Side-chain choices for a minibinder against a Bacillaceae putative nucleotidyltransferase

The surface that the binder covers on this putative nucleotidyltransferase from Bacillaceae consists mainly of a helix, the loop after it and the start of a strand. It mixes charged and polar side chains with a few exposed hydrophobic ones.

Target sequence: MSEDTVIQQIISLLESCQGVNEAYLFGSRSNGTAGEHSDYDIAIKTNGISDKEFNLLAVQVQEDINTLHKIDFIHLNTLNNPVLLGNIINKGTLLYKKFA

Starting design, a helical minibinder of 78 residues: HPLSAAEQRRAIPRAMNTFYNIMNVLDNDPSSYGALTPREAAIMERMTDALDAGDYDEFLRLFNTLSPKEIFRRIRAQ

Computed backbone of the complex, before any changes:
């Protein structure tokens, strides 16, 4: 069973972050249309994380992973695009979900 | 390990994403400009100029002289 090593690193970093509750892979790598150099599109649901803290998290993850791929983060809590939200929730791949 | 020309071209979108995240913080919280050293502020102006000129190689070169994690650490400490 192959797993993307960039995705595994993303999951590991997000698990170590307070306030990150759910993460989804969406876009081409989720729907099977990705090429080798396609971006990683990651949507994150948080609790108690401001937009400033979210931008810090996005920079941290991109800089901590040794990859040339762009890792794009969307903060689900503030997303104002219902079509995209629906695609992420209904067609995305759940990567991480914190349980109490 | 030096990057090939193809790898450099792929690094540019990643660097632009990080740069825009930094600029978004600064635009939404202008007091955060106080966390930049004068050197960092000048480099970020030059990065903007490079993008405006379509000089993505210069943009990447300038980006690689910064530490995005250190910049955000200082912003957070304010």
């Amino acid at each position: 069973m192959s797993e993307d090593t960039v995705i595994q690193q993303i999951i590991s970093l997000l698990e170590s972050c307070q306030g990150v509750n759910e993460a989804y892979l969406f876009g081409s790598r989720s729907n099977g249309t990705a090429g080798e150099h396609s971006d990683y599109d990651i949507a994150i649901k948080t609790n108690g994380i401001s937009d400033k803290e979210f931008n810090l998290l996005a920079v941290q993850v991109q800089e901590d992973i040794n990859t040339l791929h762009k890792i794009d983060f969307i903060h689900l809590n503030t997303l104002n695009n219902p079509v995209l939200l629906g695609n992420i929730i209904n067609k995305g791949t759940l990567l991480y979900k914190k349980f109490a | 390990h030096p990057l090939s020309a193809a790898e450099q071209r792929r690094a540019i979108p990643r660097a632009m994403n990080t740069f825009y995240n930094i600029m978004n913080v600064l635009d939404n919280d202008p007091s955060s400009y106080g966390a930049l050293t004068p050197r960092e502020a000048a480099i970020m102006e030059r990065m903007t100029d490079a993008l405006d000129a379509g000089d993505y190689d210069e943009f990447l070169r300038l980006f690689n002289t910064l530490s995005p994690k250190e910049i955000f650490r200082r912003i957070r400490a304010q």

All structures here are computer models, and every effect on binding is predicted from them rather than measured.

1. What happens when binder Pro68, in helix 5, changes to Ile? Result: predicted binding stays about the same. Proline rests against target Glu63, and isoleucine does likewise, so this contact seems not to need the proline ring. The starting design remains the best design so far.

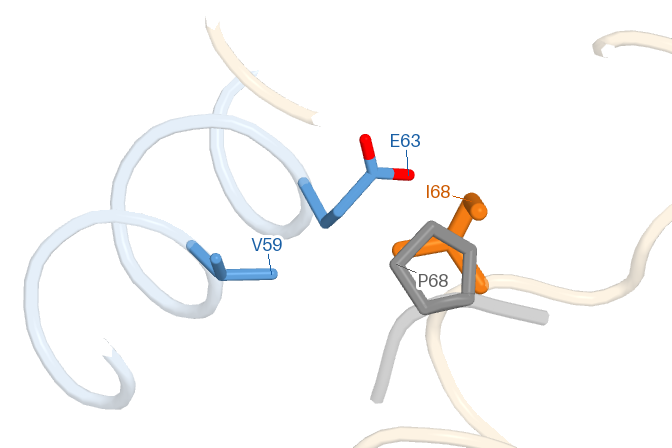
Pro68 to Ile beside target Val59 and Glu63, with the old side chain gray, the new one orange and target residues blue. Only one of the repeated predictions is pictured each time, with dashes for its possible hydrogen bonds; the text follows the consensus of the predictions, so the two can differ.

2. How does the design fare with Arg76 to Tyr, farther along helix 5? Result: it is a poorer predicted binder, and Arg76 stays. The arginine only grazes target Leu56, yet the tyrosine variant cannot be placed reliably on the target. So light a contact does not explain the loss.

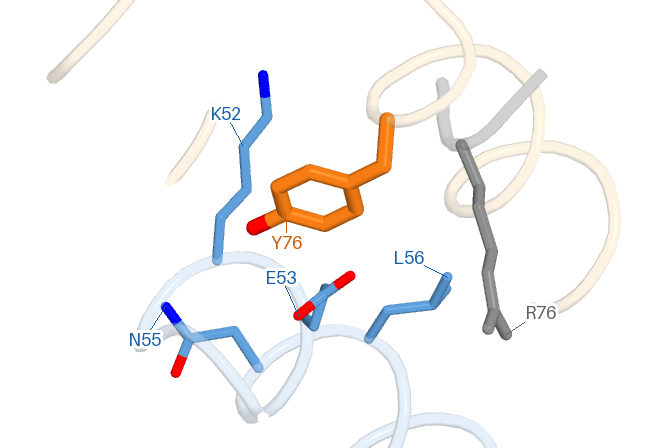
Arg76 to Tyr, with target Lys52, Glu53, Asn55 and Leu56.

3. And a small polar side chain at the same position, Arg76 to Asn? Result: this also comes out behind in the prediction and is dropped. The model is again unsure how the binder sits. Since both a ring and a short amide fall short, arginine's reach or charge may matter more than its brush with target Leu56.

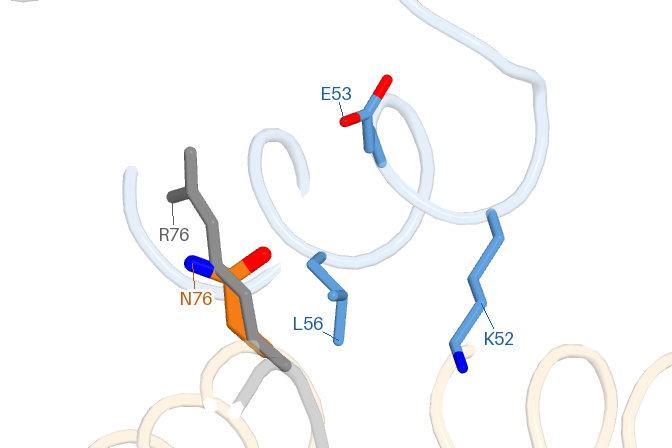
Arg76 to Asn, with target Lys52, Glu53 and Leu56.

4. What do Arg10 to Thr, Ile22 to Leu and Asn28 to Ala, all in helix 1, do together? Result: they are predicted to improve binding greatly, and all are carried forward. Thr10 keeps the arginine's contact with target Leu68 but not with His37. Ile22 and Asn28 have no steady partner, whereas Leu22 just reaches target Val59 and Ala28 lies against target Lys52. Elsewhere, binder Asn17 gains a hydrogen bond to target Gln62, binder Thr18 and Asn21 meet target Glu63 and Ala58 respectively, and binder Phe72 leaves target Leu56. The helix may be seating itself differently, but no single substitution can take the credit.

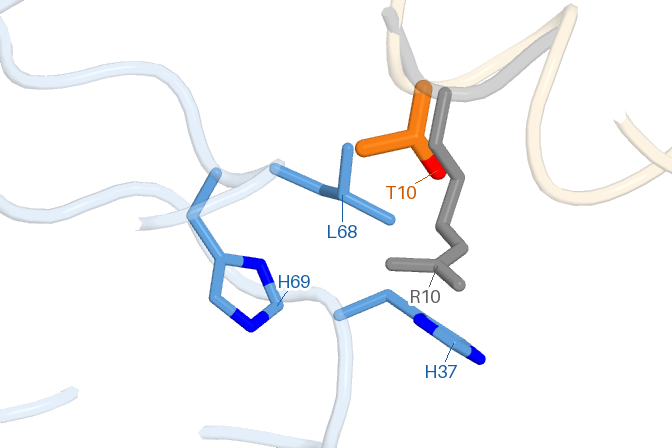
Arg10 to Thr, with target His37, Leu68 and His69.

5. What follows from Thr18 to Ile, in the middle of helix 1? Result: affinity is expected to fall sharply, so Thr18 stays. Threonine touches target Glu63 and hydrogen-bonds to it, while the isoleucine variant has no dependable placement. Both side chains are branched, which suggests that the lost hydroxyl or the added bulk is responsible.

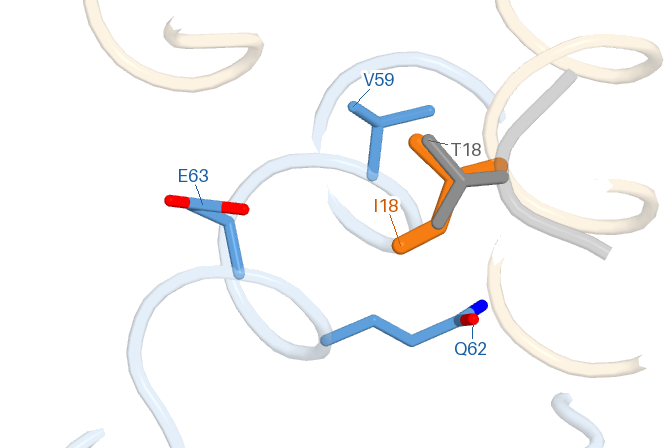
Thr18 to Ile, with target Val59, Gln62 and Glu63.

6. What does Ser32 to Thr do in helix 2? Result: the variant is a far poorer predicted binder and is set aside. Serine hydrogen-bonds to target Lys52; with threonine, the bound arrangement becomes uncertain. The hydroxyl is still present, so the extra methyl may be hard to accommodate, though the contacts do not show this.

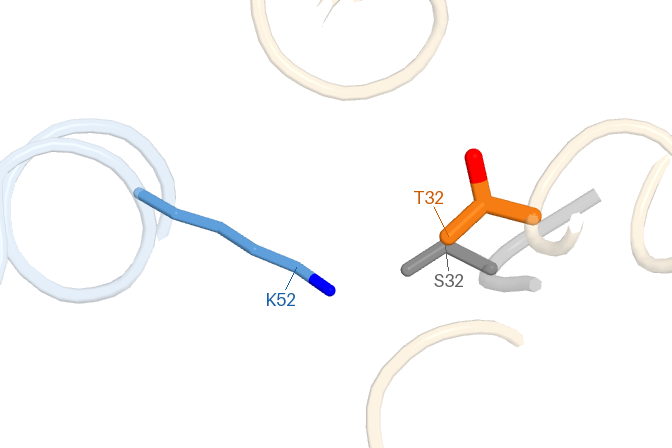
Ser32 to Thr, with target Lys52.

7. What about exchanging one positive side chain for another in helix 1, Arg14 to Lys? Result: this is predicted to impair binding severely, and Arg14 stays. Arginine lies against target Gln62, Leu68 and His69 and hydrogen-bonds to the backbone of target Thr67. Lysine yields no trustworthy complex. Charge alone seems insufficient, perhaps because arginine's flat guanidinium group can both pack and donate hydrogen bonds.

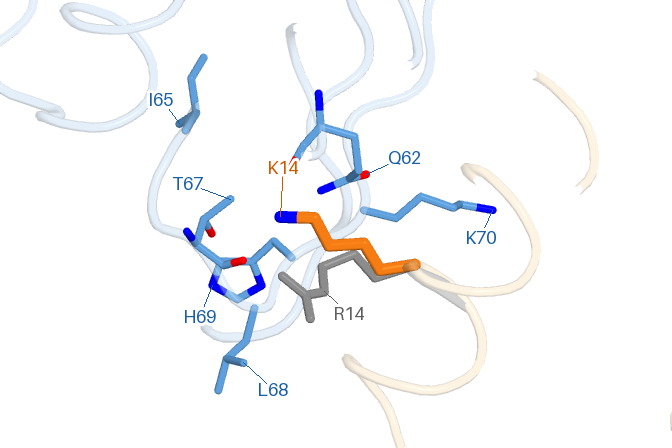
Arg14 to Lys, laid onto the earlier design's pose, with target Gln62, Thr67, Leu68 and His69.

8. How does the design respond to Phe72 to Val in helix 5? Result: it is a better predicted binder and becomes the best design so far. Phenylalanine contacts target Val59 and Gln60, whereas valine meets the hydrophobic pair Leu56 and Val59. Binder Thr18 also reaches target Val59, binder Arg76 settles on target Leu56, and binder Asn24 hydrogen-bonds to target Asn55, although binder Asn17 loses its bond to target Gln62. The smaller side chain plausibly lets the helices fit more closely.

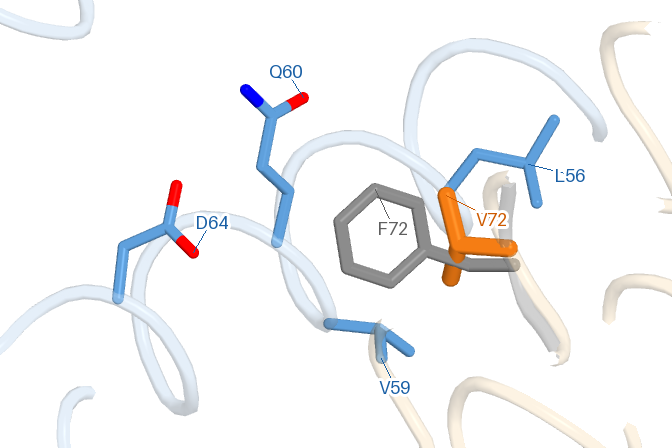
Phe72 to Val, with target Leu56, Val59, Gln60 and Asp64.

9. What comes of combining Ala28 to Asp, Val72 to Tyr and Ile75 to Asp? Result: the variant comes out far behind in the prediction and is dropped. Beforehand, Ala28 touches target Lys52, Val72 covers target Leu56 and Val59, and Ile75 in helix 5 shares that leucine. Afterwards, no clear binding mode emerges. A large ring and a carboxylate may both suit this hydrophobic patch poorly, but their effects cannot be separated.

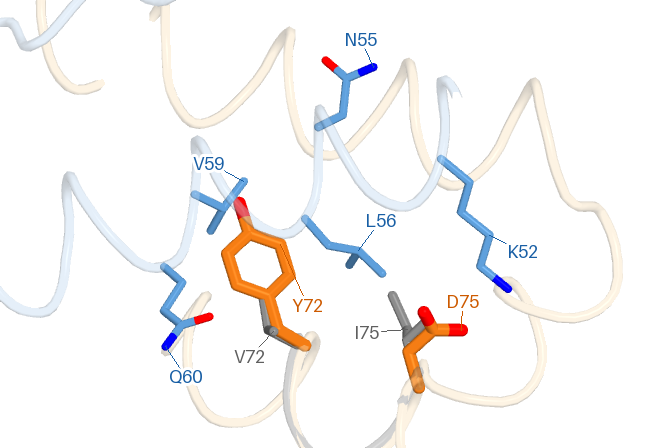
Val72 to Tyr and Ile75 to Asp, laid onto the earlier design's pose, with target Leu56, Val59 and their neighbours.

10. What about Asn17 to Phe in helix 1, Asp29 to Pro in the following loop and Phe63 to Leu in helix 4? Result: together they are expected to reduce affinity greatly, and none is kept. Asn17 rests on target Lys70 and hydrogen-bonds to the backbone of target Ile71, Asp29 forms a salt bridge with target Lys52, and Phe63 skims target Glu63. The variant's position is unresolved. Its side chains could make neither polar interaction, a likely part of the cost.

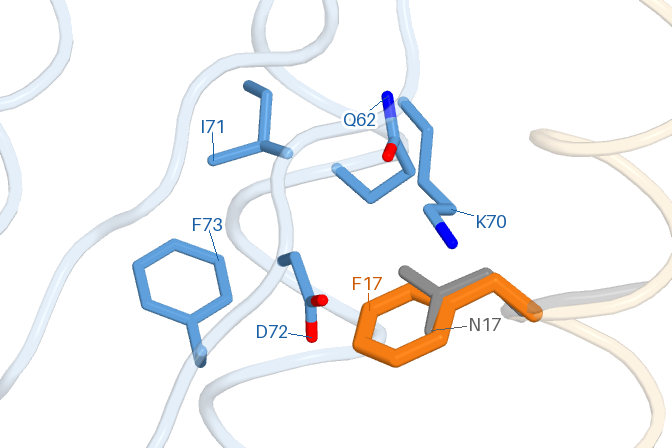
Asn17 to Phe, with target Gln62, Lys70, Ile71 and Asp72.

11. What is the effect of Leu22 to Glu in helix 1? Result: the design is a much poorer predicted binder, so Leu22 stays. Leucine now sits against target Val59, and the glutamate variant cannot be positioned with confidence. A carboxylate beside valine would probably give up water without gaining a polar partner.

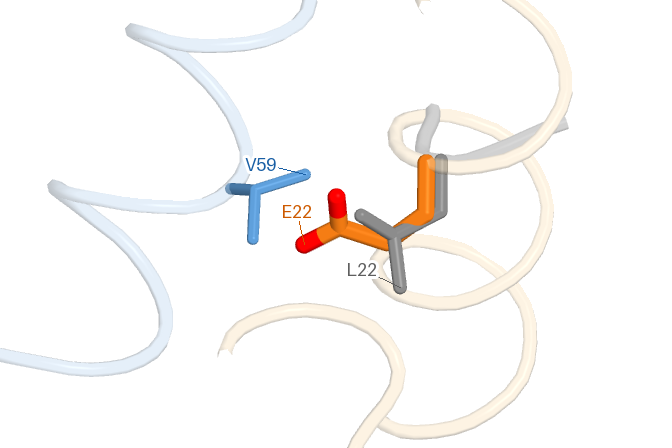
Leu22 to Glu, laid onto the earlier design's pose, with target Val59.

12. How does a neutral amide behave in Arg14 to Gln? Result: it is predicted to impair binding greatly and is not kept. Arginine spans target Gln62, Leu68 and Lys70 and bonds to the Thr67 backbone. Glutamine retains target Lys70 and bonds instead to the backbone of His69 and Ile71, while binder Thr18 and Asn21 gain hydrogen bonds to target Gln62. These new bonds apparently cannot replace arginine's broad fit along the loop.

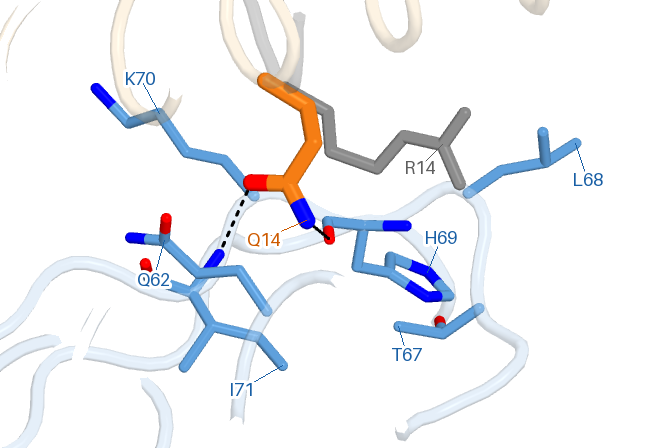
Arg14 to Gln, with target Gln62, Thr67, Leu68, His69, Lys70 and Ile71.

13. What happens with Arg14 to His, Ala28 to Trp and Lys69 to His? Result: the combination falls far behind in the prediction and is discarded. It removes the arginine that grips the target loop, puts bulk where alanine meets target Lys52, and replaces a helix 5 lysine that touches target Glu63 and pairs with target Asp64. The modelled complex is too uncertain to interpret. Losing Arg14 is a reasonable suspect, given its single substitutions, but the others may contribute.

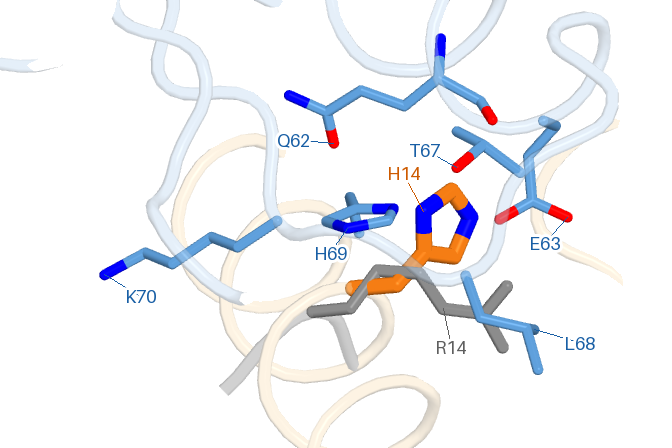
Arg14 to His, with target Gln62, Thr67, Leu68 and Lys70.

14. What does Thr10 to Leu do, early in helix 1? Result: it is expected to enhance affinity, and this variant becomes the best design so far. Threonine touches only target Leu68, while leucine also reaches target His37 and His69. A longer nonpolar side chain appears to cover this group of loop residues more fully.

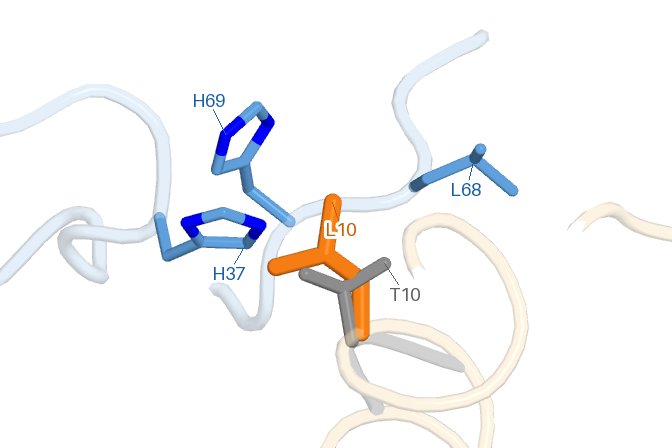
Thr10 to Leu, with target His37, Leu68 and His69.

15. And its neighbour, Arg9 to Lys? Result: the prediction is essentially level, and Arg9 stays. Arginine only brushes target His37, and lysine has no lasting contact. Binder Asn17 gains a hydrogen bond to target Gln62 as binder Arg14 loses touch with target Lys70. Position 9 seems peripheral.

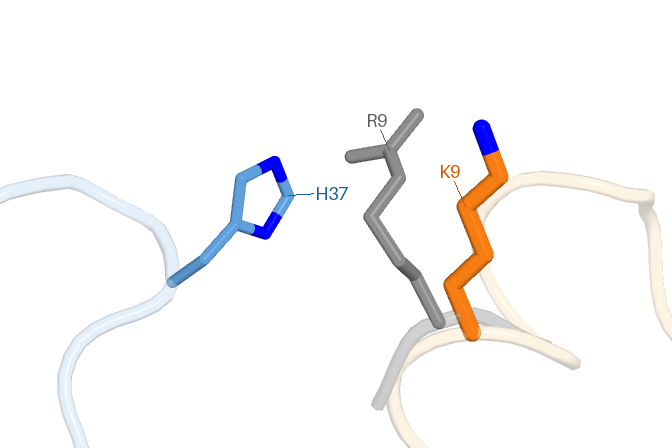
Arg9 to Lys, with target His37.

16. How do Asn17 to Phe, Val25 to Gln and Val72 to Leu act together? Result: they make a far poorer predicted binder, and none is retained. Asn17 bonds to the backbone of target Ile71, Val25 in helix 1 nestles among target Lys52, Asn55 and Leu56, and Val72 covers target Leu56 and Val59. The variant finds no convincing seat. The lost backbone bond, disturbed packing around target Leu56, or both could be responsible.

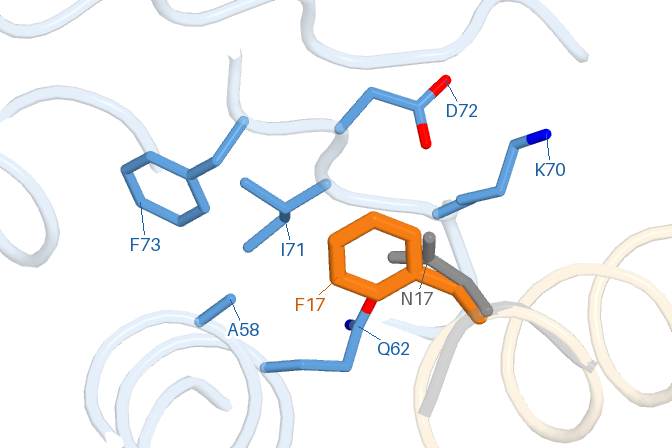
Asn17 to Phe, laid onto the earlier design's pose, with target Gln62, Lys70, Ile71 and Asp72.

17. What comes of Thr18 to Trp, Ala28 to Tyr and Arg76 to Thr? Result: a large reduction in affinity is expected, and the set is dropped. Trp18 touches target Val59 and Glu63 but lacks threonine's hydrogen bond to the latter. Tyr28 adds target Asp51 to the Lys52 contact. Thr76 keeps a hydrogen bond to target Gln60 but loses arginine's salt bridge with Glu53 and contact with Leu56. Despite new contacts elsewhere, binder Leu22 leaves target Val59 and binder Val72 leaves target Leu56. Lost polar pairings and shifted packing may together outweigh the gains.

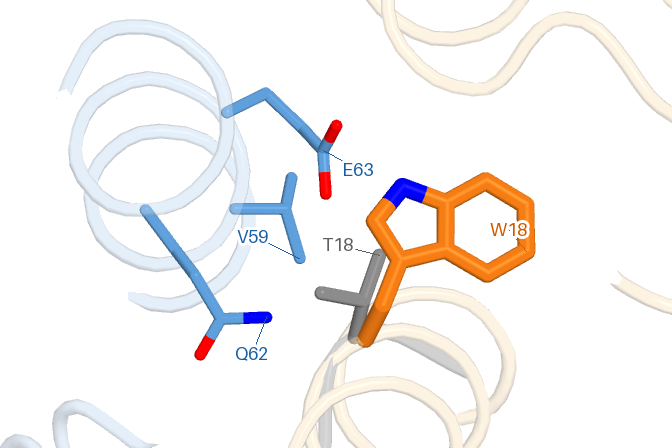
Thr18 to Trp, with target Val59, Gln62 and Glu63.

18. What about Leu22 to Phe, Val25 to Phe and Ala28 to Asp? Result: the variant comes out behind in the prediction and is not adopted. Phe22 adds target Leu56 to the Val59 contact, Phe25 keeps target Lys52 and Leu56 but loses Asn55, and Asp28 touches target Lys52 without forming a salt bridge. Binder Thr18 and Asn21 gain hydrogen bonds to target Gln62, but binder Arg14 stops packing there and binder Asn24 parts from target Asn55. The rings may displace the helix, though no substitution is isolated.

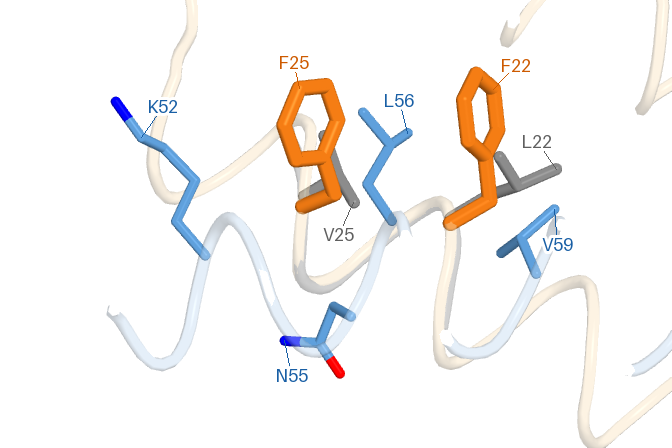
Val25 to Phe and Leu22 to Phe, with target Lys52, Asn55, Leu56 and Val59.

The best design overall is that of trial 14, a far better predicted binder than the start, with a confidently modelled interface. It differs from the start by Arg10 to Leu, Ile22 to Leu, Asn28 to Ala and Phe72 to Val.

Final sequence: HPLSAAEQRLAIPRAMNTFYNLMNVLDADPSSYGALTPREAAIMERMTDALDAGDYDEFLRLFNTLSPKEIVRRIRAQ

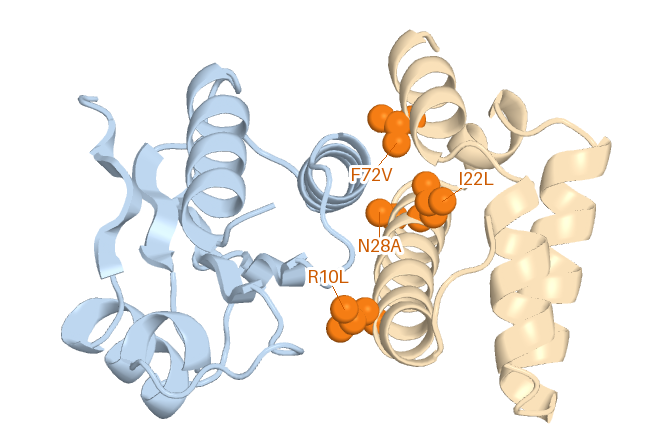
The whole final complex, with the target pale blue, the binder pale orange and side chains that differ from the start as orange spheres.

What, then, does this target want from a binder? The predictions favor an interface carried by helices 1 and 5, with modest aliphatic side chains on the target's hydrophobic spots. Binder Leu10 covers target Leu68 and the nearby histidines, while binder Leu22, Val25, Val72 and Ile75 surround target Leu56 and Val59.

They also favor particular polar partners, most clearly binder Arg14 along the target loop, Thr18 at target Glu63, Ser32 at target Lys52, and Arg76, which reaches target Glu53 and Gln60. The backbone bond from binder Asn17 and the salt bridges from binder Asp29 and Lys69 look worth keeping, although these residues change only in combinations.

The predictions disfavor replacing binder Arg14, even with lysine, putting a negative charge at position 22, trading Thr18 for a larger nonpolar residue, or placing an aromatic ring at position 72. Extra contacts alone do not ensure better predicted binding, especially when existing ones are lost in exchange.